User: An exposed loop phenylalanine, flanked by short helices, marks this site on a Pseudomonas integral membrane protein. Here are the target, possibly a single domain, and a nanobody binder.

Target: MPLSVVAPAGAQTLLCSVEIQADAPWCPTAVMLTAGQRYFFRASGHWRDWNELHDVNGAAVPKLAPFKRLIRCKAADAEWFTLIGAIDKDRQSYFAIGDGSRWPAGWVAPASGQLRCFANDVRLLYCNNHGAITLQVWS

Starting nanobody: QVQLVESGGGLVQPGGSLRLSCAASRSTFSNLLFGWYRQAPGKERESVASHSSDDRTYYADSVKGRFTISRDNAKNTVYLQMNSLKPEDTAVYYCTTFLIRRASVSWGQGTQVTVSS

The two are predicted to dock like this:
Amino acid sequence: MPLSVVAPAGAQTLLCSVEIQADAPWCPTAVMLTAGQRYFFRASGHWRDWNELHDVNGAAVPKLAPFKRLIRCKAADAEWFTLIGAIDKDRQSYFAIGDGSRWPAGWVAPASGQLRCFANDVRLLYCNNHGAITLQVWS
Amino acid sequence: QVQLVESGGGLVQPGGSLRLSCAASRSTFSNLLFGWYRQAPGKERESVASHSSDDRTYYADSVKGRFTISRDNAKNTVYLQMNSLKPEDTAVYYCTTFLIRRASVSWGQGTQVTVSS
């Protein structure tokens, strides 16, 4: 489903539109976040592990449930293959993006740095991931 | 195709120790993830410890500092060293692994650990 060209409510400027690869543990974006600034997200598409297709919001994966505790982002609203944002490579900065709708009033950056993204997975399993999704970042 | 065989369970007094072993049969040891689960009577199965081949680990809060998960790649075996055992640790302990080539999880049959005076 193509992403809207109309800014989210409260946003005015599209900062980037970028593909985030499922098989990369760190996908950089051109967005340099400024602490205290508000950002909005829209993302769509599907990516996969082995043969199973997931959208950007992710889902429980019963066959991997025994290893869920090793997943990179452990936020309560993050599942397998949820689109995750990070500031630089700071593991304390992880937040769930999904399709962006969980941040309807925007997300306030807690620190300055480069926005990086990844599909939520166990660090050693990225080689079996395929595909990419599209992320827009607005301000 | 890959079978997991647990051993080392038994009856032990509070404060005692046990070492559980989980051997993988007849397979190249290419699995990257191992875990131990337990199920006590009347309770849901719960994660006890997990280990990846890059030495990342997880421990349940109830066992931190007392239990240690480890692996011996030469023997295709994963261990759970359980120290300072408490009656609350009484359960059937299961080992599990993720089989990369099959994209599936394999479970052992379980071994009973009983901690009582």

How are edits judged?

Advisor: Structures and outcomes alike come from computation, with no laboratory measurement behind them. Each round edits the nanobody and is compared with the template, the best design so far. Numbering is sequential along each chain, rather than by an antibody scheme.

User: How do Leu33Met, Phe98Val and Ala103Leu affect the favourability of binding?

Advisor: It is predicted to fall. In the template, Leu33 in CDR1 and Phe98 in CDR3 both meet target Phe67 and Leu125, while Ala103 rests against target Trp50. The variant cannot be placed reliably; shrinking Phe98 may leave a hydrophobic gap.

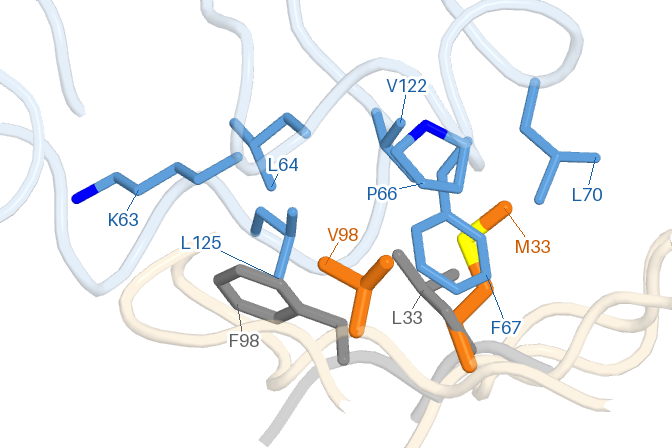
Leu33Met and Phe98Val overlaid on the template pose near target Phe67 and Leu125, with old side chains gray, new ones orange and target residues blue. These views use one predicted model apiece and draw its polar contacts as dashes; the text counts only contacts that most of the models share.

User: Does the Phe34Leu, Ser52Asn variant lose affinity?

Advisor: Yes, a loss is predicted. Phe34 only grazes target Phe67, and Ser52 in CDR2 grazes target Leu70 and Leu124. The new pose is uncertain, and those faint contacts don't explain the drop.

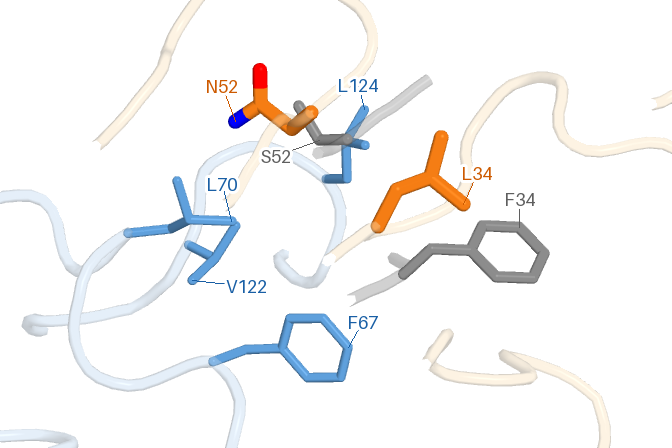
Ser52Asn and Phe34Leu with target Phe67, Leu70 and Leu124.

User: Are Phe34Val, Ile100Val and Ala103Tyr expected to increase affinity?

Advisor: Yes, an increase is expected, and this becomes the template. Tyr103 keeps alanine's contact with target Trp50, reaches Glu52 and Lys63, and hydrogen-bonds to Asp49. That plausibly outweighs Val100 losing its backbone bond to Trp50 and Phe98 losing contact there. Val34 still just brushes target Phe67.

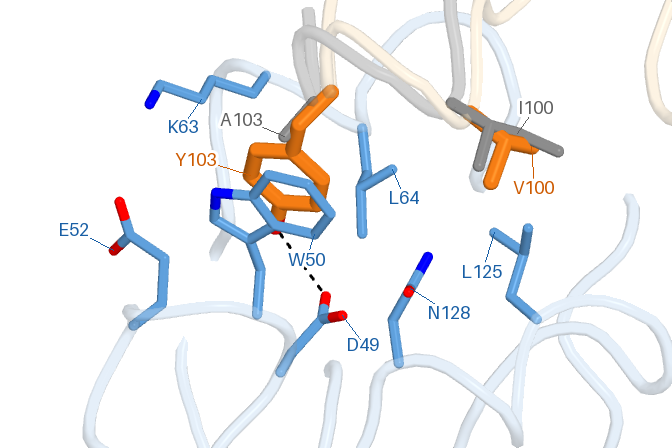
Ala103Tyr and Ile100Val with target Asp49, Trp50, Lys63 and Leu125.

User: Evaluate Gly35Arg with Phe98Asp: better, worse or equivalent?

Advisor: Much worse in the prediction, with no dependable pose. Phe98 lies against target Leu64, Phe67 and Leu125, and Gly35 skims Phe67. Both edits bring charge to an oily patch, where shedding water is probably costly.

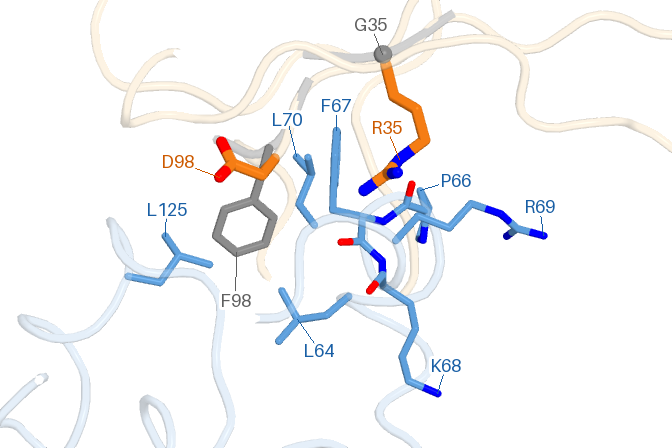
Phe98Asp and Gly35Arg overlaid on the template pose near target Leu64, Phe67 and Leu125.

User: Is the Ser53Asn, Thr57Ile, Tyr58Leu variant better, worse or the same as the template?

Advisor: Far worse, as modelled, and its placement is unclear. In CDR2, Ser53 and Thr57 hardly reach the target, but Tyr58 lies against target Arg69 and hydrogen-bonds to it. Leucine lacks both ring and hydroxyl, making it the likeliest cause.

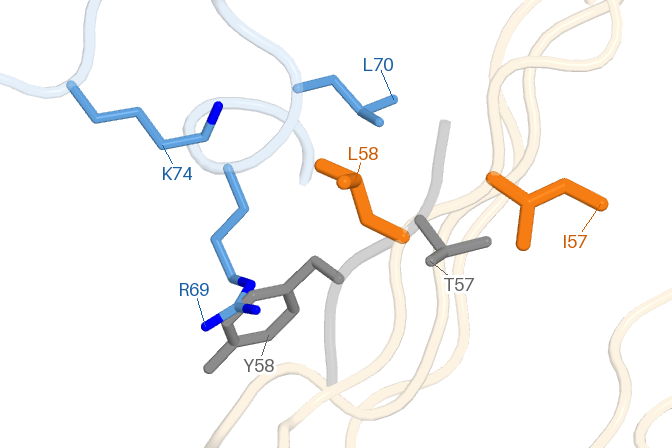
Tyr58Leu and Thr57Ile with target Arg69 and Leu70.

User: What do Leu99Asp and Val105Leu do to the favourability of binding?

Advisor: It rises sharply in the prediction, and both edits carry forward. Position 99 has no consistent target contact either way. Leu105 keeps target Pro66 and trades Phe67 for Lys63, perhaps because its longer side chain reaches lysine's hydrocarbon stem. Phe98 also gains Lys63, and Val100 settles against target Leu124 and Leu125, though Leu33 loses Val122 and Leu125.

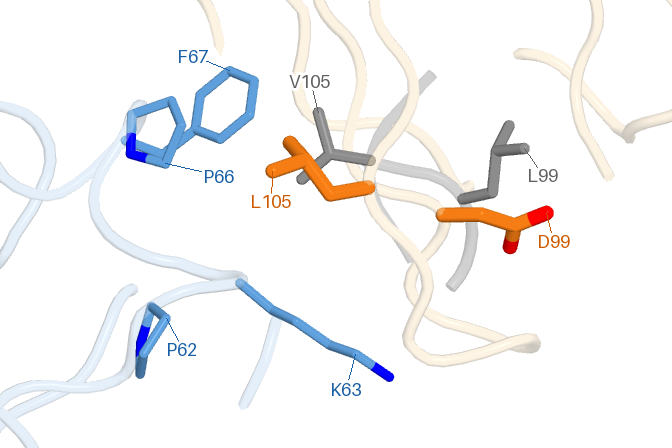
Val105Leu and Leu99Asp with target Lys63, Pro66 and Phe67.

User: Is affinity lost with His51Ile and Tyr103His?

Advisor: Yes, a large loss is predicted. His103 still meets target Asp49, Trp50 and Lys63, but the hydrogen bond to Asp49 disappears, suggesting that tyrosine's longer reach matters. Ile51 gives up a faint contact with target Leu70 and may share the blame.

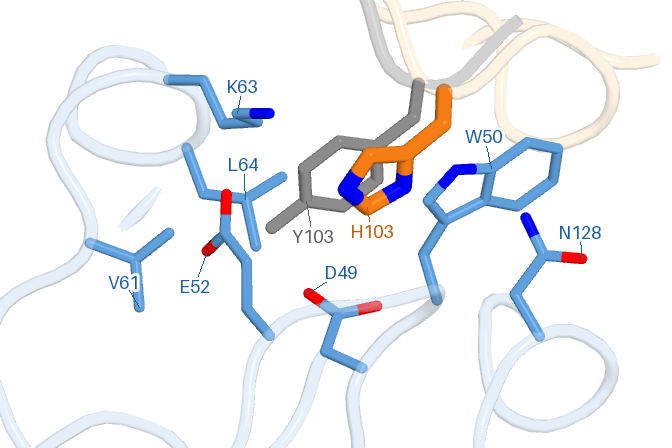
Tyr103His with target Asp49, Trp50 and Lys63.

User: Should Ser30Asn, Arg56Lys and Arg101Glu increase affinity?

Advisor: No; a steep decrease is expected, without a trustworthy pose. Ser30 and Arg101 only skim target Leu124 and Trp50, respectively. Arg56 sits near target Arg91 and Arg123, and lysine retains that like charge. These contacts don't account for so large a loss.

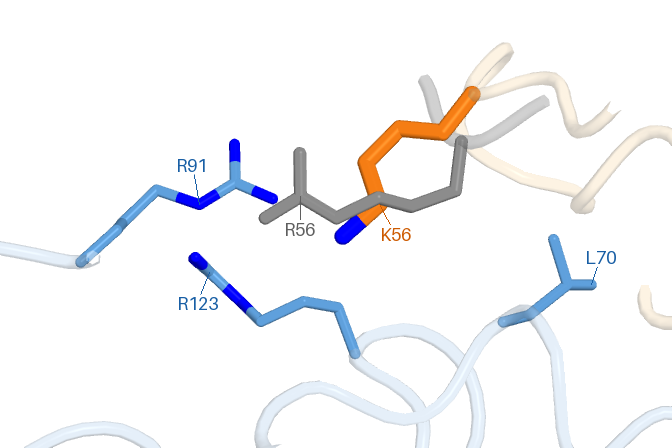
Arg56Lys overlaid on the template pose near target Arg91 and Arg123.

User: How would you rate Arg56Ser, Tyr58Phe and Tyr103Ala?

Advisor: A worse binder, by prediction. Ser56 removes the like charge, but Phe58 cannot hydrogen-bond to target Arg69, and Ala103 keeps only target Trp50, losing Asp49 and Lys63. Losing the tyrosine interactions probably outweighs any electrostatic relief.

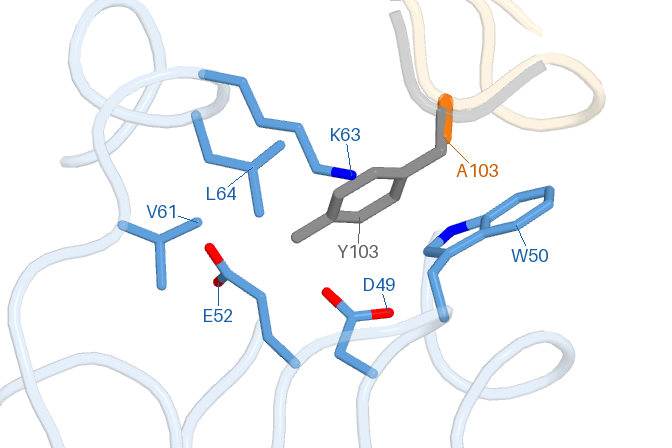
Tyr103Ala with target Asp49, Trp50 and Lys63.

User: How does the Leu33Lys, Asp54Thr variant compare with the template?

Advisor: It is predicted to bind far worse, and its pose is unresolved. Leu33 nestles against target Phe67 and Leu124, a nonpolar setting that probably suits lysine poorly. Thr54 also removes a negative charge near target Arg123.

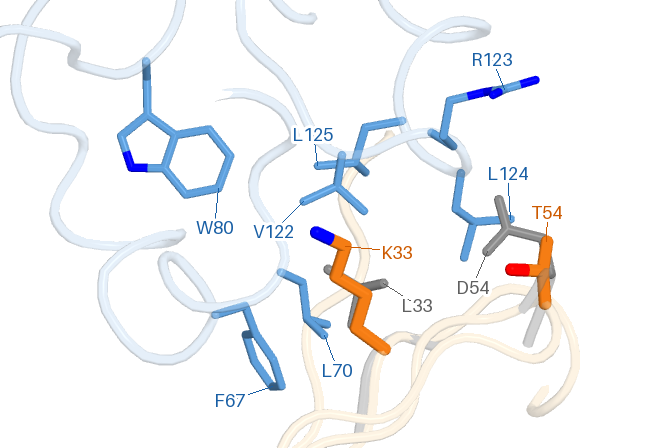
Leu33Lys and Asp54Thr overlaid on the template pose near target Phe67, Arg123 and Leu124.

User: How does binding respond to Ser52Leu, Asp54Arg and Tyr58Phe?

Advisor: Its computed favourability drops sharply. Leu52 makes only glancing contacts despite its bulk. Arg54 loses aspartate's light contact with target Arg123 and Leu124, possibly through repulsion. Phe58 stays against target Arg69, again without the hydrogen bond.

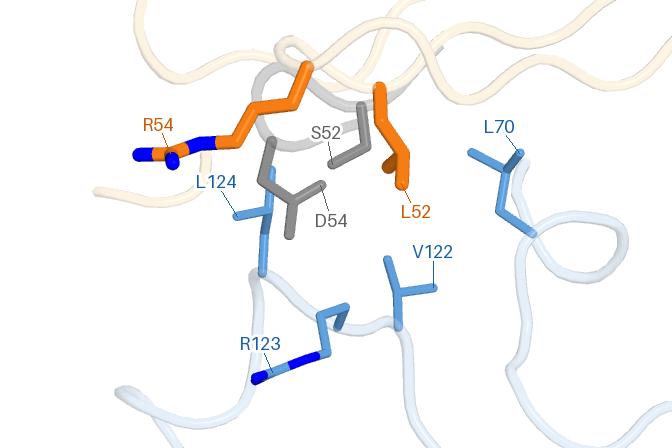
Asp54Arg and Ser52Leu with target Leu70, Arg123 and Leu124.

User: Do Tyr58Asp and Leu105Phe cost affinity?

Advisor: Yes, a great deal in the prediction, and no reliable pose emerges. Aspartate could in principle pair with target Arg69, but it gives up tyrosine's ring and reach. Phenylalanine may fit poorly where Leu105 meets target Lys63 and Pro66.

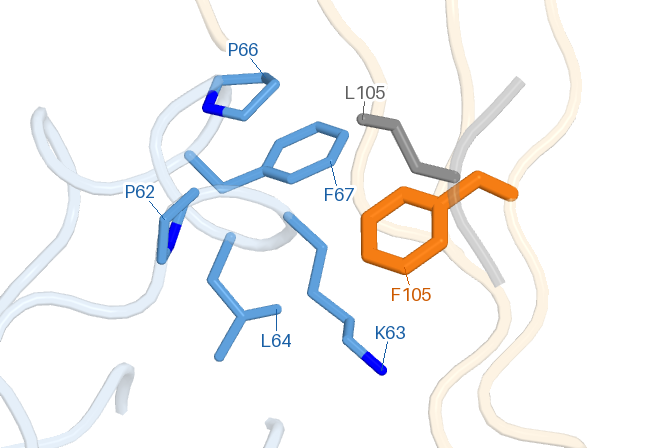
Leu105Phe with target Lys63, Pro66 and Phe67.

User: Are Ser52Gly and Arg56Asp expected to raise affinity?

Advisor: Yes, a gain is expected, giving a new template. Asp56 lightly touches target Leu70 and Arg123, replacing a positive charge that Arg91 and Arg123 likely repelled. Gly52 may allow a closer approach: Leu33 regains target Val122 and Leu125, and Leu105 picks up Phe67. Neither edit can be credited alone.

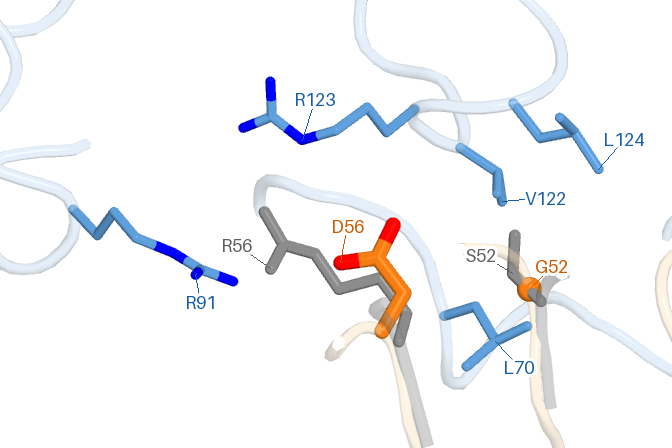
Arg56Asp and Ser52Gly with target Leu70, Arg91 and Arg123.

User: Evaluate Leu33Tyr with Arg101Glu.

Advisor: A worse binder, as computed. Tyr33 gains target Leu70 and hydrogen bonds to the backbone of Arg123 and Leu124, but loses Leu125, while Leu105 slips off target Phe67. Glu101, like arginine, merely brushes target Trp50. The new bonds may not repay the disturbed packing.

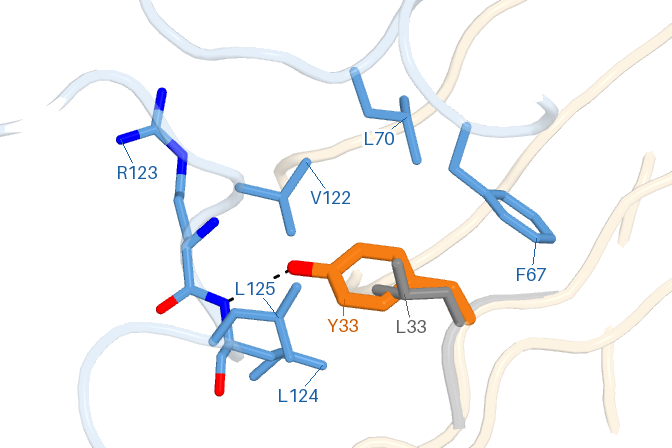
Leu33Tyr with target Phe67, Arg123, Leu124 and Leu125.

User: Is the Leu32Ile, Gly52Arg, Leu105Arg variant better, worse or the same?

Advisor: Far worse in the prediction, with no credible placement. Leu32 only grazes target Leu124. Arg52 may crowd target Leu70 and Leu124, while Arg105 replaces hydrophobic contact with target Pro66 and Phe67 and brings positive charge beside Lys63.

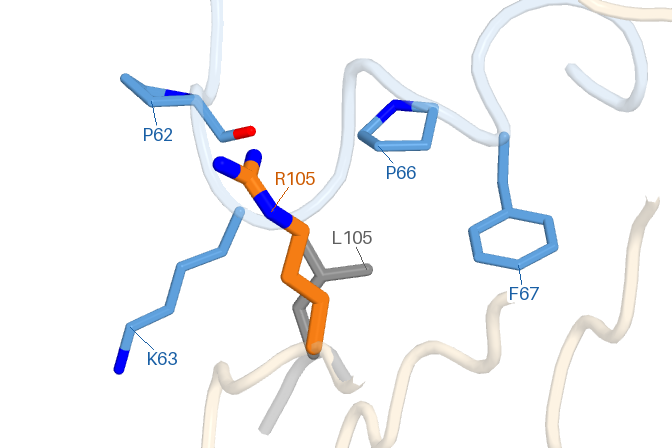
Leu105Arg overlaid on the template pose near target Lys63, Pro66 and Phe67.

User: Which design is best overall?

Advisor: The one carrying Phe34Val, Ser52Gly, Arg56Asp, Leu99Asp, Ile100Val, Ala103Tyr and Val105Leu. It is predicted to bind far better than the start, with a confidently modelled interface.

Final nanobody: QVQLVESGGGLVQPGGSLRLSCAASRSTFSNLLVGWYRQAPGKERESVASHGSDDDTYYADSVKGRFTISRDNAKNTVYLQMNSLKPEDTAVYYCTTFDVRRYSLSWGQGTQVTVSS

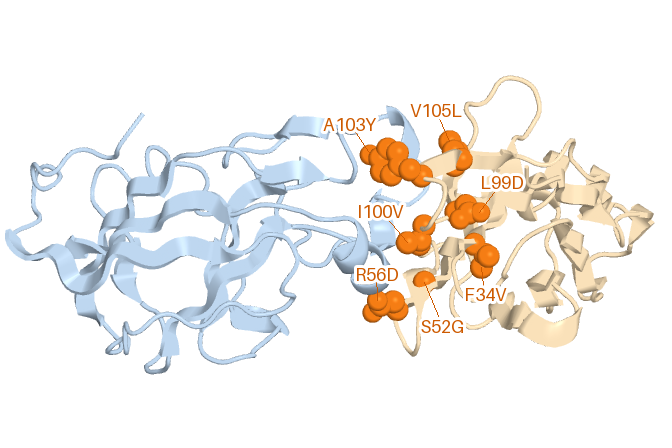
The final complex, target pale blue and binder pale orange, with side chains that differ from the start as orange spheres.

User: What does this target want from a binder?

Advisor: The predictions favor a hydrophobic centre around target Phe67, Leu124 and Leu125, supplied by binder Leu33, Phe98 and Val100. Leu105 covers target Lys63 and Pro66, and the unedited framework residues Tyr37 and Trp107 also meet Pro66.

At the edges, they favor tyrosines that both pack and hydrogen-bond: Tyr58 with target Arg69, and Tyr103 with target Asp49 beside Trp50. Binder position 52 seems best kept small, and 56 acidic near the target's arginines.

They disfavor charge in the hydrophobic centre, positive residues facing target Arg91 and Arg123, and replacing either edge tyrosine. Since every round combines edits, each single-position preference remains an inference.